The starting design was a 113-residue nanobody directed at the antiterminator LoaP from a Lachnospiraceae bacterium.

Target sequence (possibly one domain of the protein): MWYVMQVVSGQENRTVLLIEKMVSKEIVESCFIPMRRLRKKYQGVWHEVREKLFPGYVFMITDHPQSLYEELKGIPALTKILGRWGEYFTPLSETDVQMIKKLKNKTLDSGISEVEISQIAVEEGEQIKILSGPLKNFKGQIRKINLHKRIAEVEMEFMGSKSVVYLGIEMVDKE

Starting nanobody: EVQLVESGGGVVQPGGSLRLSCVASRIILDGDRMAWYRQTPGNQRDWLATIVDEDLAAYADSVKGRFTVSRDNAKNTVYLQMNSLRPEDTALYYCRDEFILYWGQGTLVTVSS

Predicted structure:
């Protein structure tokens, strides 16, 4: 079952690595931070970057939420970071879980779960075709494609709220 | 331009040690993820270690107990101390900024028997 835990912004990486280091896989199946890959311009040069998709949240998959809770209370470094917020896990609805799964994110060994850049093409009549990547799963939810910023604006509902999430795109050059 | 420069590679005998360095062109802050990877010809890059701050690191099972990642924020430098080297550790070693996803040239480590 999937859960989300709110952490102080900037503590997500420490939280995930501490959990992976100190809590057995029998208690926590997965602990991760959803990230998105984007292209951004720094100092005049385009770079691929990774940004948090849901800042201030750490995601956990467990069949043993009460055992996980007790293990987290026993980790002094986490108790210092989380305070009383680490005492409450919020279960995700099936709808929330399926929306996250539609992102087709890849879990890295370091507790990062990243959403890849989608490949697109501009076809005849200025139509956008999604060639590959997670954006294919959100076609009816795309609000805007910004070719200059290399992002797609996707409307999502998560935890009972509608929001716009930016996902990375790259235009494929003609051969 | 954002860059990562790896150095410290060389030729060593089995059981030997090397210390790799990675100098970043940006300021590395507490909470920033920095990682080491390695690659053999024809294969994907393998994750080896991640460091978040001076005291918090995670390692791949293949290198636990032999490799230690560390960082010196004053020098914008990440280190990989490699001990008890084996011929299978022969590879091109890469440092990676897990925020700005850039691959440098790497540094070659050869463990010859």
């Amino acid at each position: 079952m999937w859960y989300v835990m709110q952490v102080v912004s900037g503590q997500e990486n420490r939280t995930v690595l501490l959990i992976e280091k100190m809590v057995s896989k029998e208690i926590v199946e997965s602990c991760f931070i959803p990230m998105r890959r984007l292209r951004k311009k720094y100092q005049g040069v385009w770079h691929e970057v990774r940004e948090k998709l849901f800042p201030g949240y750490v995601f956990m998959i467990t069949d043993h939420p009460q055992s996980l809770y007790e293990e987290l209370k026993g980790i002094p470094a986490l108790t210092k970071i989380l305070g009383r917020w680490g005492e409450y896990f919020t279960p995700l609805s099936e709808t929330d879980v399926q929306m996250i799964k539609k992102l087709k994110n890849k879990t890295l060994d370091s507790g990062i779960s990243e959403v890849e850049i989608s490949q697109i093409a501009v076809e005849e009549g200025e139509q956008i075709k999604i060639l590959s990547g997670p954006l294919k799963n959100f076609k009816g939810q795309i609000r805007k494609i910004n070719l200059h910023k290399r992002i797609a604006e996707v409307e999502m509902e998560f935890m009972g709220s509608k929001s716009v999430v930016y996902l990375g795109i790259e235009m494929v050059d003609k051969e | 331009e954002v860059q990562l420069v790896e150095s410290g590679g060389g030729v060593v005998q089995p059981g030997g040690s090397l210390r790799l360095s990675c100098v970043a062109s940006r300021i590395i802050l507490d909470g920033d993820r920095m990682a080491w990877y390695r690659q053999t010809p024809g294969n994907q890059r393998d994750w080896l270690a991640t460091i978040v701050d001076e005291d918090l690191a995670a390692y791949a099972d293949s290198v636990k107990g032999r490799f230690t990642v560390s960082r010196d924020n004053a020098k914008n430098t990440v280190y990989l101390q490699m001990n008890s080297l084996r011929p299978e550790d022969t590879a091109l070693y890469y440092c990676r900024d897990e925020f700005i996803l850039y691959w440098g040239q790497g540094t070659l480590v050869t463990v010859s028997s």

Every structure here is a computer model, and every effect on binding is a prediction drawn from the modelled interface, not a measurement. Residues are numbered sequentially along each chain, without an antibody numbering scheme.

The nanobody sat across a helix and a strand of the target. From CDR2, V52 and L56 packed on the helix around target R14 and L17, and D53 formed a salt bridge with R14. From CDR1, the G31 backbone and R33 hydrogen-bonded to target N13, with R33 also reaching target S110 and I112. CDR3 ran along the strand, where F99 and L101 paired backbone to backbone with target R50 and E48, respectively. Binder E98 formed a salt bridge with R50, and binder R96 lay nearby. Framework residues added contacts with target Q43, H47 and D109.

Each round applied one edit to the running best, which at first was this design.

## Round 1: R33N

Binder R33, in CDR1, hydrogen-bonded to target N13 and S110 and packed against N13 and I112. With asparagine in its place, computed binding went down sharply. The model could not place the variant reliably. Asparagine can form hydrogen bonds, but it is uncharged and probably too short to span the helix and the S110 loop.

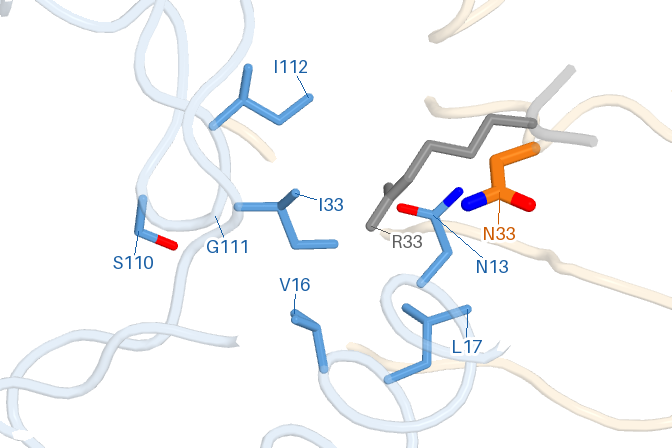
R33N near target N13, S110 and I112, with the old side chain in gray, the new one in orange and target residues in blue. Here and below, any dashes link polar atoms that lie close in one sampled model; the text follows the consensus of the predictions, so the two can differ.

## Round 2: R33W

Tryptophan was next to replace the arginine linking target N13 and S110. The edit was computed to be unfavorable, though less severely than asparagine. Again no dependable pose emerged. A large ring may fill some of the same space, but it lacks arginine's charge, flexibility and multiple hydrogen-bond donors.

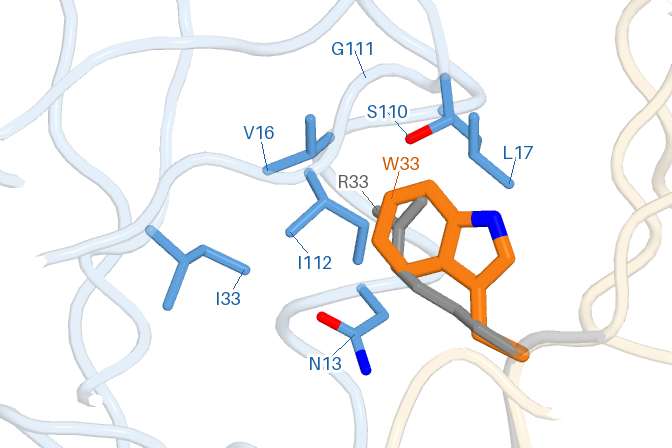
R33W beside target N13, L17, S110 and I112.

## Round 3: D30A

This edit removed the carboxylate of binder D30, a CDR1 residue that only grazed target R14. Computed binding fell steeply, and the pose became uncertain. So faint a contact does not explain the loss. The aspartate may have shaped its loop or offered longer-range attraction to R14.

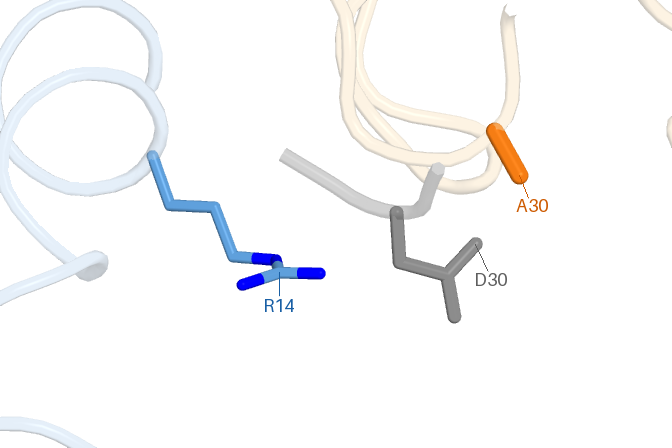
D30A near target R14, with the variant overlaid on the earlier pose.

## Round 4: L101E

Binder L101, in CDR3, lay against target R37, E48, V49 and R50 and shared a backbone hydrogen bond with E48. Glutamate here was computed to be strongly unfavorable, leaving no trustworthy pose. Although two arginines were nearby, the site probably needs a nonpolar group against V49 and the hydrocarbon stems of the charged residues. E48 might also repel an acid.

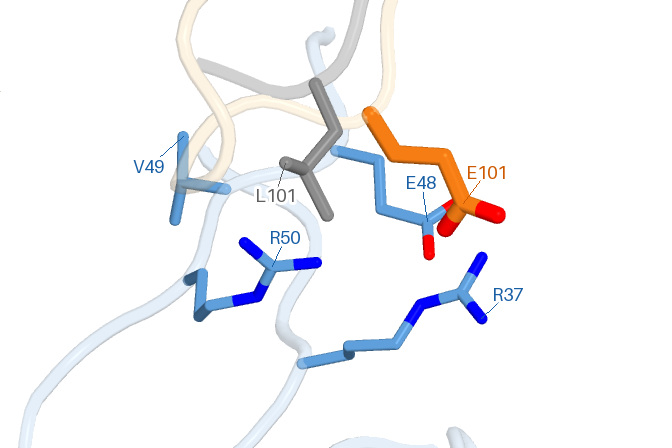
L101E among target R37, E48, V49 and R50, overlaid on the earlier pose.

## Round 5: L56N

In CDR2, binder L56 rested on R14, L17 and L18 of the target helix. Changing it to asparagine sent computed binding far down, and the complex could not be modelled with confidence. A polar amide is plausibly a poor partner for two leucines, although one substitution could not separate polarity from shape.

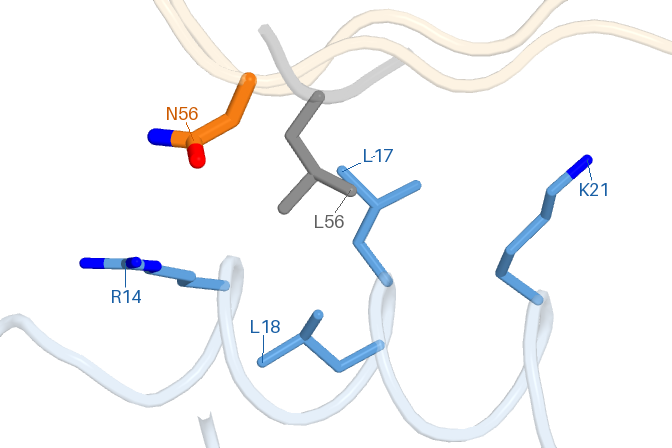
L56N facing target R14, L17, L18 and K21.

## Round 6: R96W

Binder R96, in CDR3, held its positive charge close to that of target R50. When it became tryptophan, computed binding went up, and R96W was carried into the running best.

W96 packed on target I112, and the backbone of binder A57 gained a hydrogen bond to target K21. The edit likely helped by both removing a repulsion and adding nonpolar contact, though their shares could not be separated.

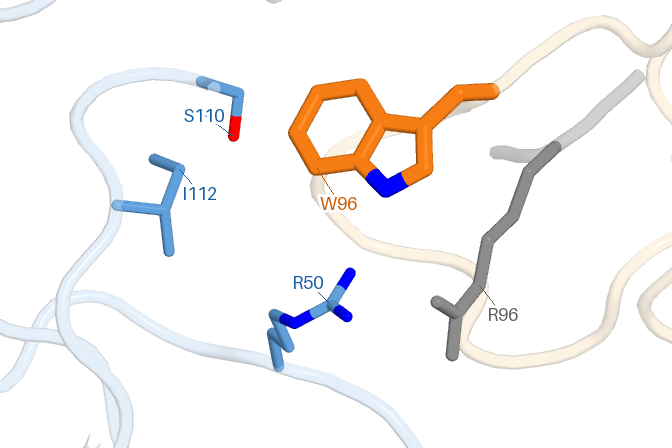
R96W with target R50, S110 and I112.

## Round 7: D32Q

Binder D32, in CDR1, made only marginal contact with target N13. Glutamine, longer and neutral, was computed to be highly unfavorable and gave no reliable pose. As with D30, the contacts offered little explanation. The aspartate might support the loop that presents G31 and R33.

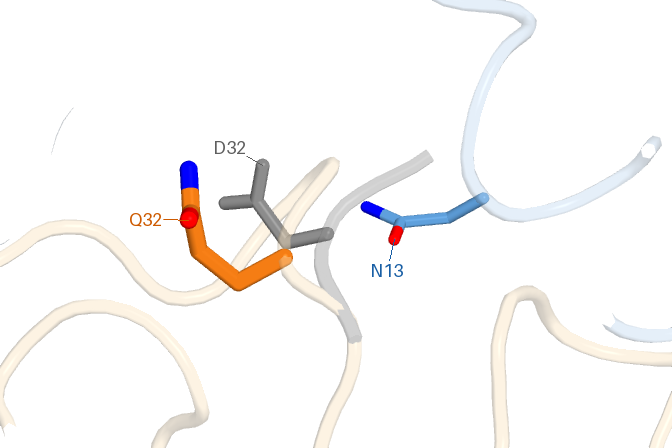
D32Q near target N13, overlaid on the earlier pose.

## Round 8: V52D

Binder V52, in CDR2, nestled against target N13, R14 and L17. Aspartate at this position produced a large drop in computed binding, and the model settled on no clear arrangement. The cost of stripping water from a carboxylate beside L17 probably outweighed any attraction to R14.

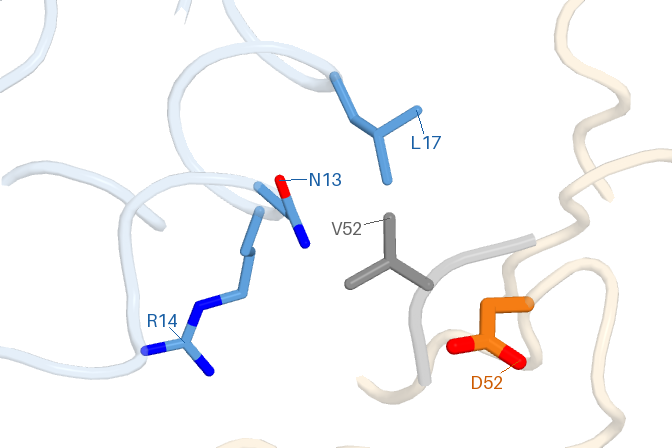
V52D against target N13, R14 and L17.

## Round 9: R33T

In the running best, binder R33 packed on target N13 and S110, hydrogen-bonding to N13 and the S110 backbone. With threonine, computed binding went down heavily and the placement was doubtful. This echoed asparagine and suggested that a short polar side chain cannot cover the distance.

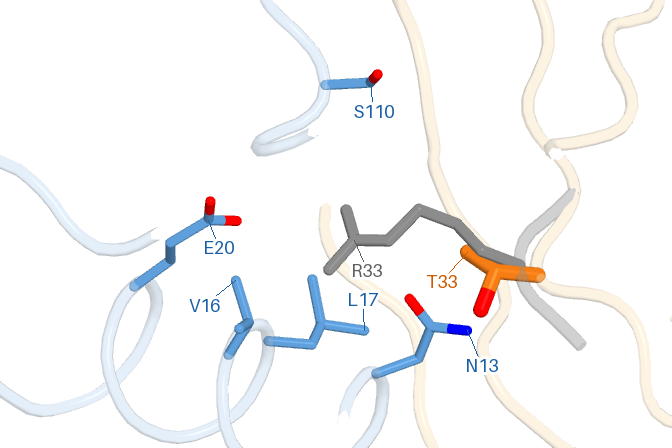
R33T near target N13, L17 and S110, overlaid on the earlier pose.

## Round 10: R33Y

Tyrosine offered a ring and a hydroxyl in place of the same arginine and its bonds to target N13 and S110. It was computed to be unfavorable, though milder than threonine.

Y33 packed on N13 and hydrogen-bonded to its backbone, but no longer touched S110. Binder Y37 also lost a hydrogen bond to target D109. The ring apparently served the helix side of the site while giving up the loop side.

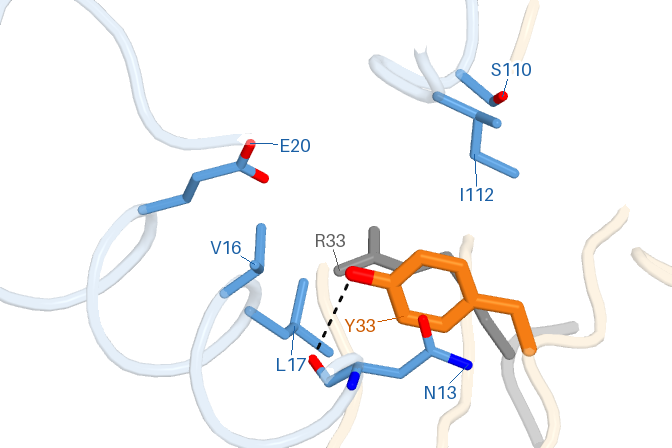
R33Y with target N13, L17, S110 and I112.

## Round 11: L56M

Methionine replaced the binder leucine lying on target R14, L17 and L18, keeping the position hydrophobic. Computed binding dropped markedly, and no convincing pose was found. Nonpolar character alone was evidently insufficient. Leucine's branched shape may fit this patch better than a longer, more flexible chain.

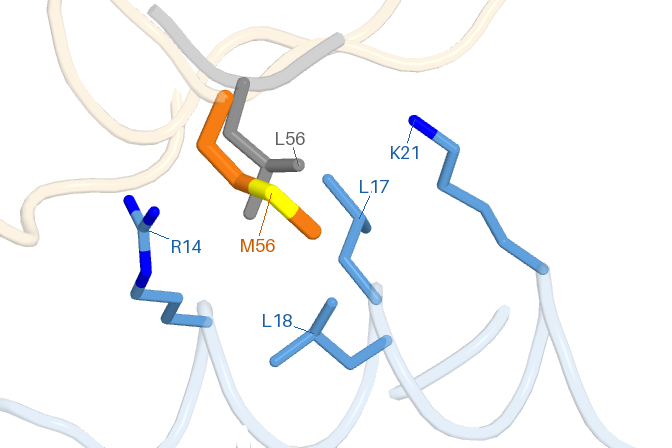
L56M facing target R14, L17, L18 and K21.

## Round 12: F99Y

In the running best, binder F99 in CDR3 engaged the target through a backbone hydrogen bond with R50. Adding a hydroxyl to its ring was computed to be favorable, and F99Y joined R96W in the running best.

Y99 kept the backbone pairing, packed on target V49 and E51, and hydrogen-bonded to target Y42. Binder E98 gained a salt bridge with target K52, while binder R33 lost its bond to the S110 backbone. Tyrosine probably suits this partly polar surface because it can both pack and hydrogen-bond.

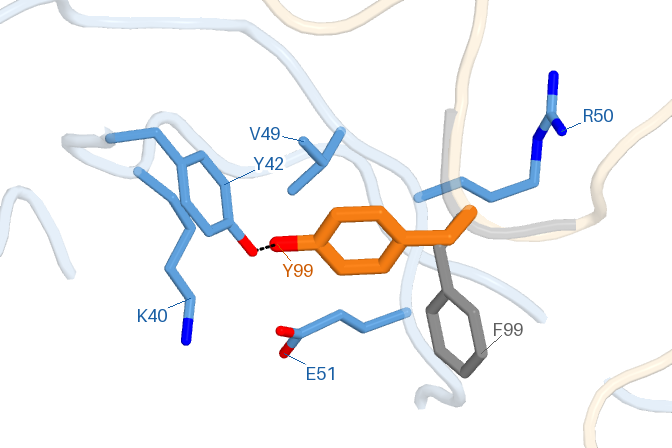
F99Y among target K40, Y42, V49, R50 and E51.

## Round 13: L101V

Binder L101, now packing on target E48, V49 and R50, was shortened to valine. Computed binding rose, so the running best became R96W + F99Y + L101V.

V101 touched the same three residues plus target R37. Binder Y102 gained packing on E48, while binder V2 lost contact with target Y42. Valine stays nonpolar, unlike the earlier glutamate, and its preference for extended backbones may have helped CDR3 lie along the target strand.

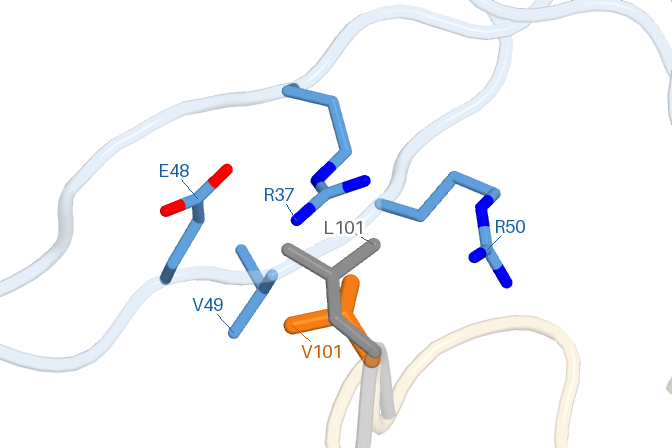
L101V against target R37, E48, V49 and R50.

## Round 14: R33E

Binder R33 now packed on target N13, S110 and I112, with hydrogen bonds to N13 and, once more, the S110 backbone. Reversing its charge with glutamate was computed to be very unfavorable.

E33 retained only packing on N13. Binder D53, Y99 and I100 picked up contacts, but binder T50, D55 and D97 lost theirs with target L17, R14 and R50, respectively. Glutamate cannot donate a hydrogen bond to a backbone carbonyl, and it probably lacked the necessary reach as well.

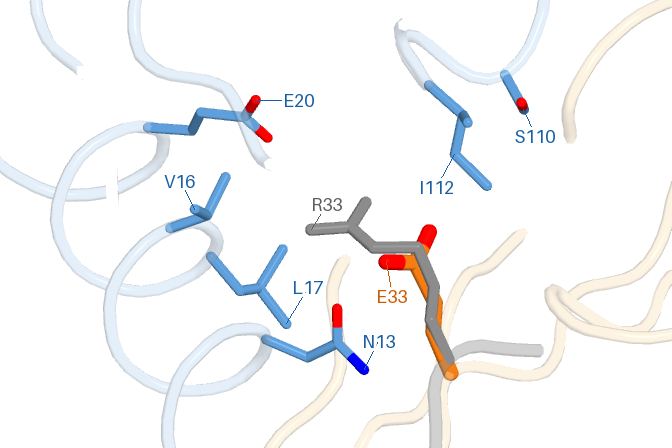
R33E near target N13, E20, S110 and I112.

## Round 15: D55Y

Binder D55, in CDR2, formed a salt bridge with target R14. Swapping it for tyrosine left computed binding about level, and the edit was not kept. Y55 made no consistent contact with the target. The bridge may have been worth little, perhaps because binder D53 also paired with R14.

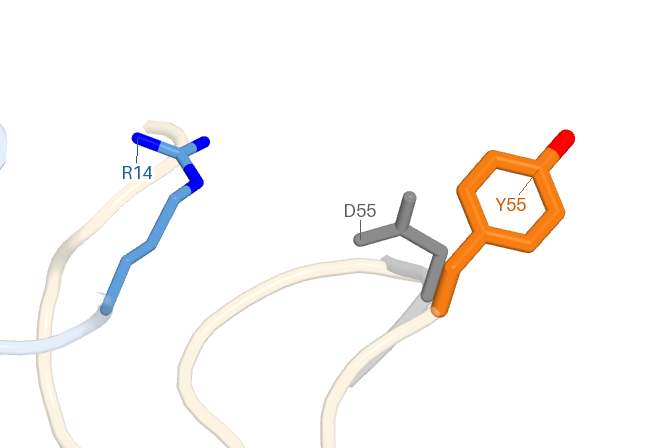
D55Y beside target R14.

## Round 16: L56A

Alanine trimmed binder L56, which covered target R14, L17 and L18, to a methyl group. Computed binding went down.

A56 only brushed R14 and L17, and binder A58 lost its packing on target K21. Reduced nonpolar contact likely accounts for the decline. Yet alanine cost less than asparagine or methionine, which suggests that an ill-fitting side chain disturbs this site more than a gap does.

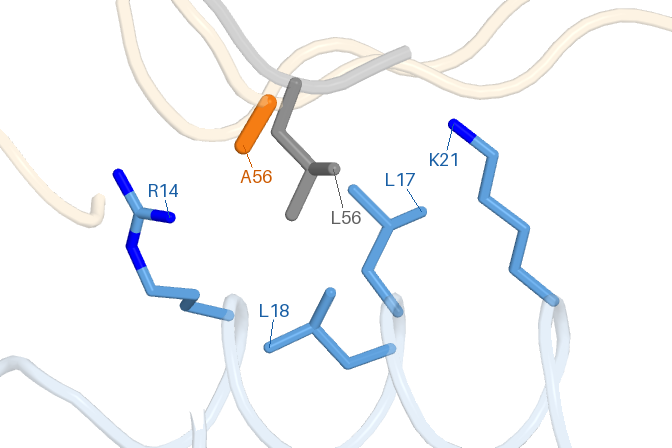
L56A facing target R14, L17, L18 and K21.

## Round 17: D55Q

Glutamine replaced the binder aspartate at position 55 that paired with target R14, staying polar but dropping the charge. Computed binding was essentially unchanged, and the running best kept D55. Like tyrosine, Q55 found no lasting partner on the target, supporting the inference that this salt bridge was dispensable.

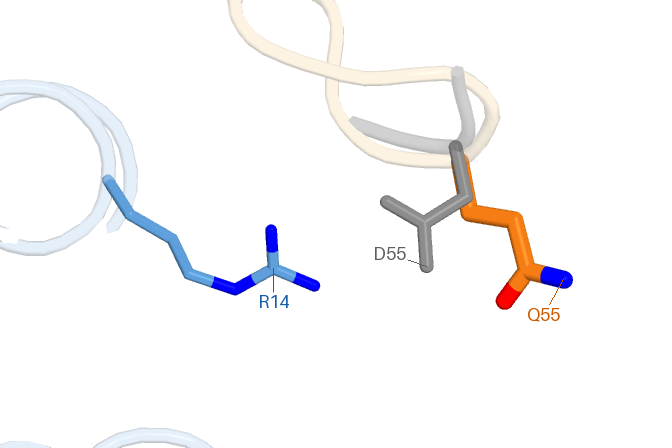
D55Q beside target R14.

## The final design

The best design overall was R96W + F99Y + L101V, with all three edits in CDR3. Its computed binding was far above that of the start, and its interface was modelled with confidence. The W96 contact with target I112 and the Y99 bond to target Y42 did not stand out in the final model, so those explanations remain tentative.

Final nanobody: EVQLVESGGGVVQPGGSLRLSCVASRIILDGDRMAWYRQTPGNQRDWLATIVDEDLAAYADSVKGRFTVSRDNAKNTVYLQMNSLRPEDTALYYCWDEYIVYWGQGTLVTVSS

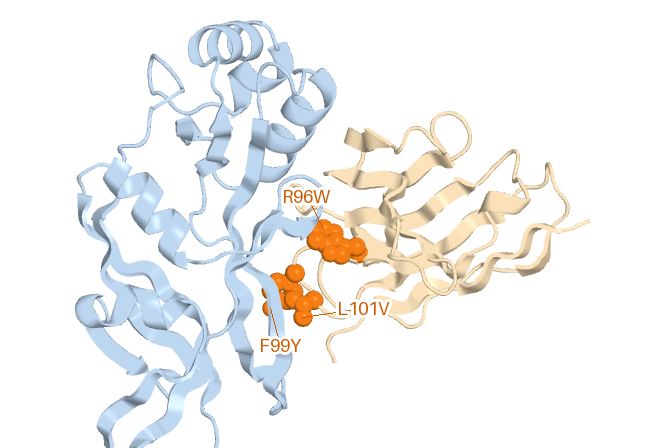
The final complex, with the target in pale blue, the binder in pale orange and the side chains that differ from the start as orange spheres.

## What this target wants

On the target helix, the predictions favor close nonpolar packing around L17, supplied by valine at binder position 52 and leucine at 56. Avoid an acid at 52, and even conservative methionine at 56. Binder position 55 appears tolerant, at least with D53 present to pair with target R14.

Between target N13 and S110, they favor arginine at binder position 33. Aromatic replacements cost less than shorter polar or acidic ones, but none matched it. The aspartates at binder positions 30 and 32 are also best retained, despite their faint contacts.

Along the target strand from E48 to K52, the predictions favor CDR3 backbone pairing with R50, tyrosine at binder position 99 and compact, nonpolar valine at 101. At binder position 96 they prefer tryptophan. Avoid an acid at 101 and a positive charge beside target R50.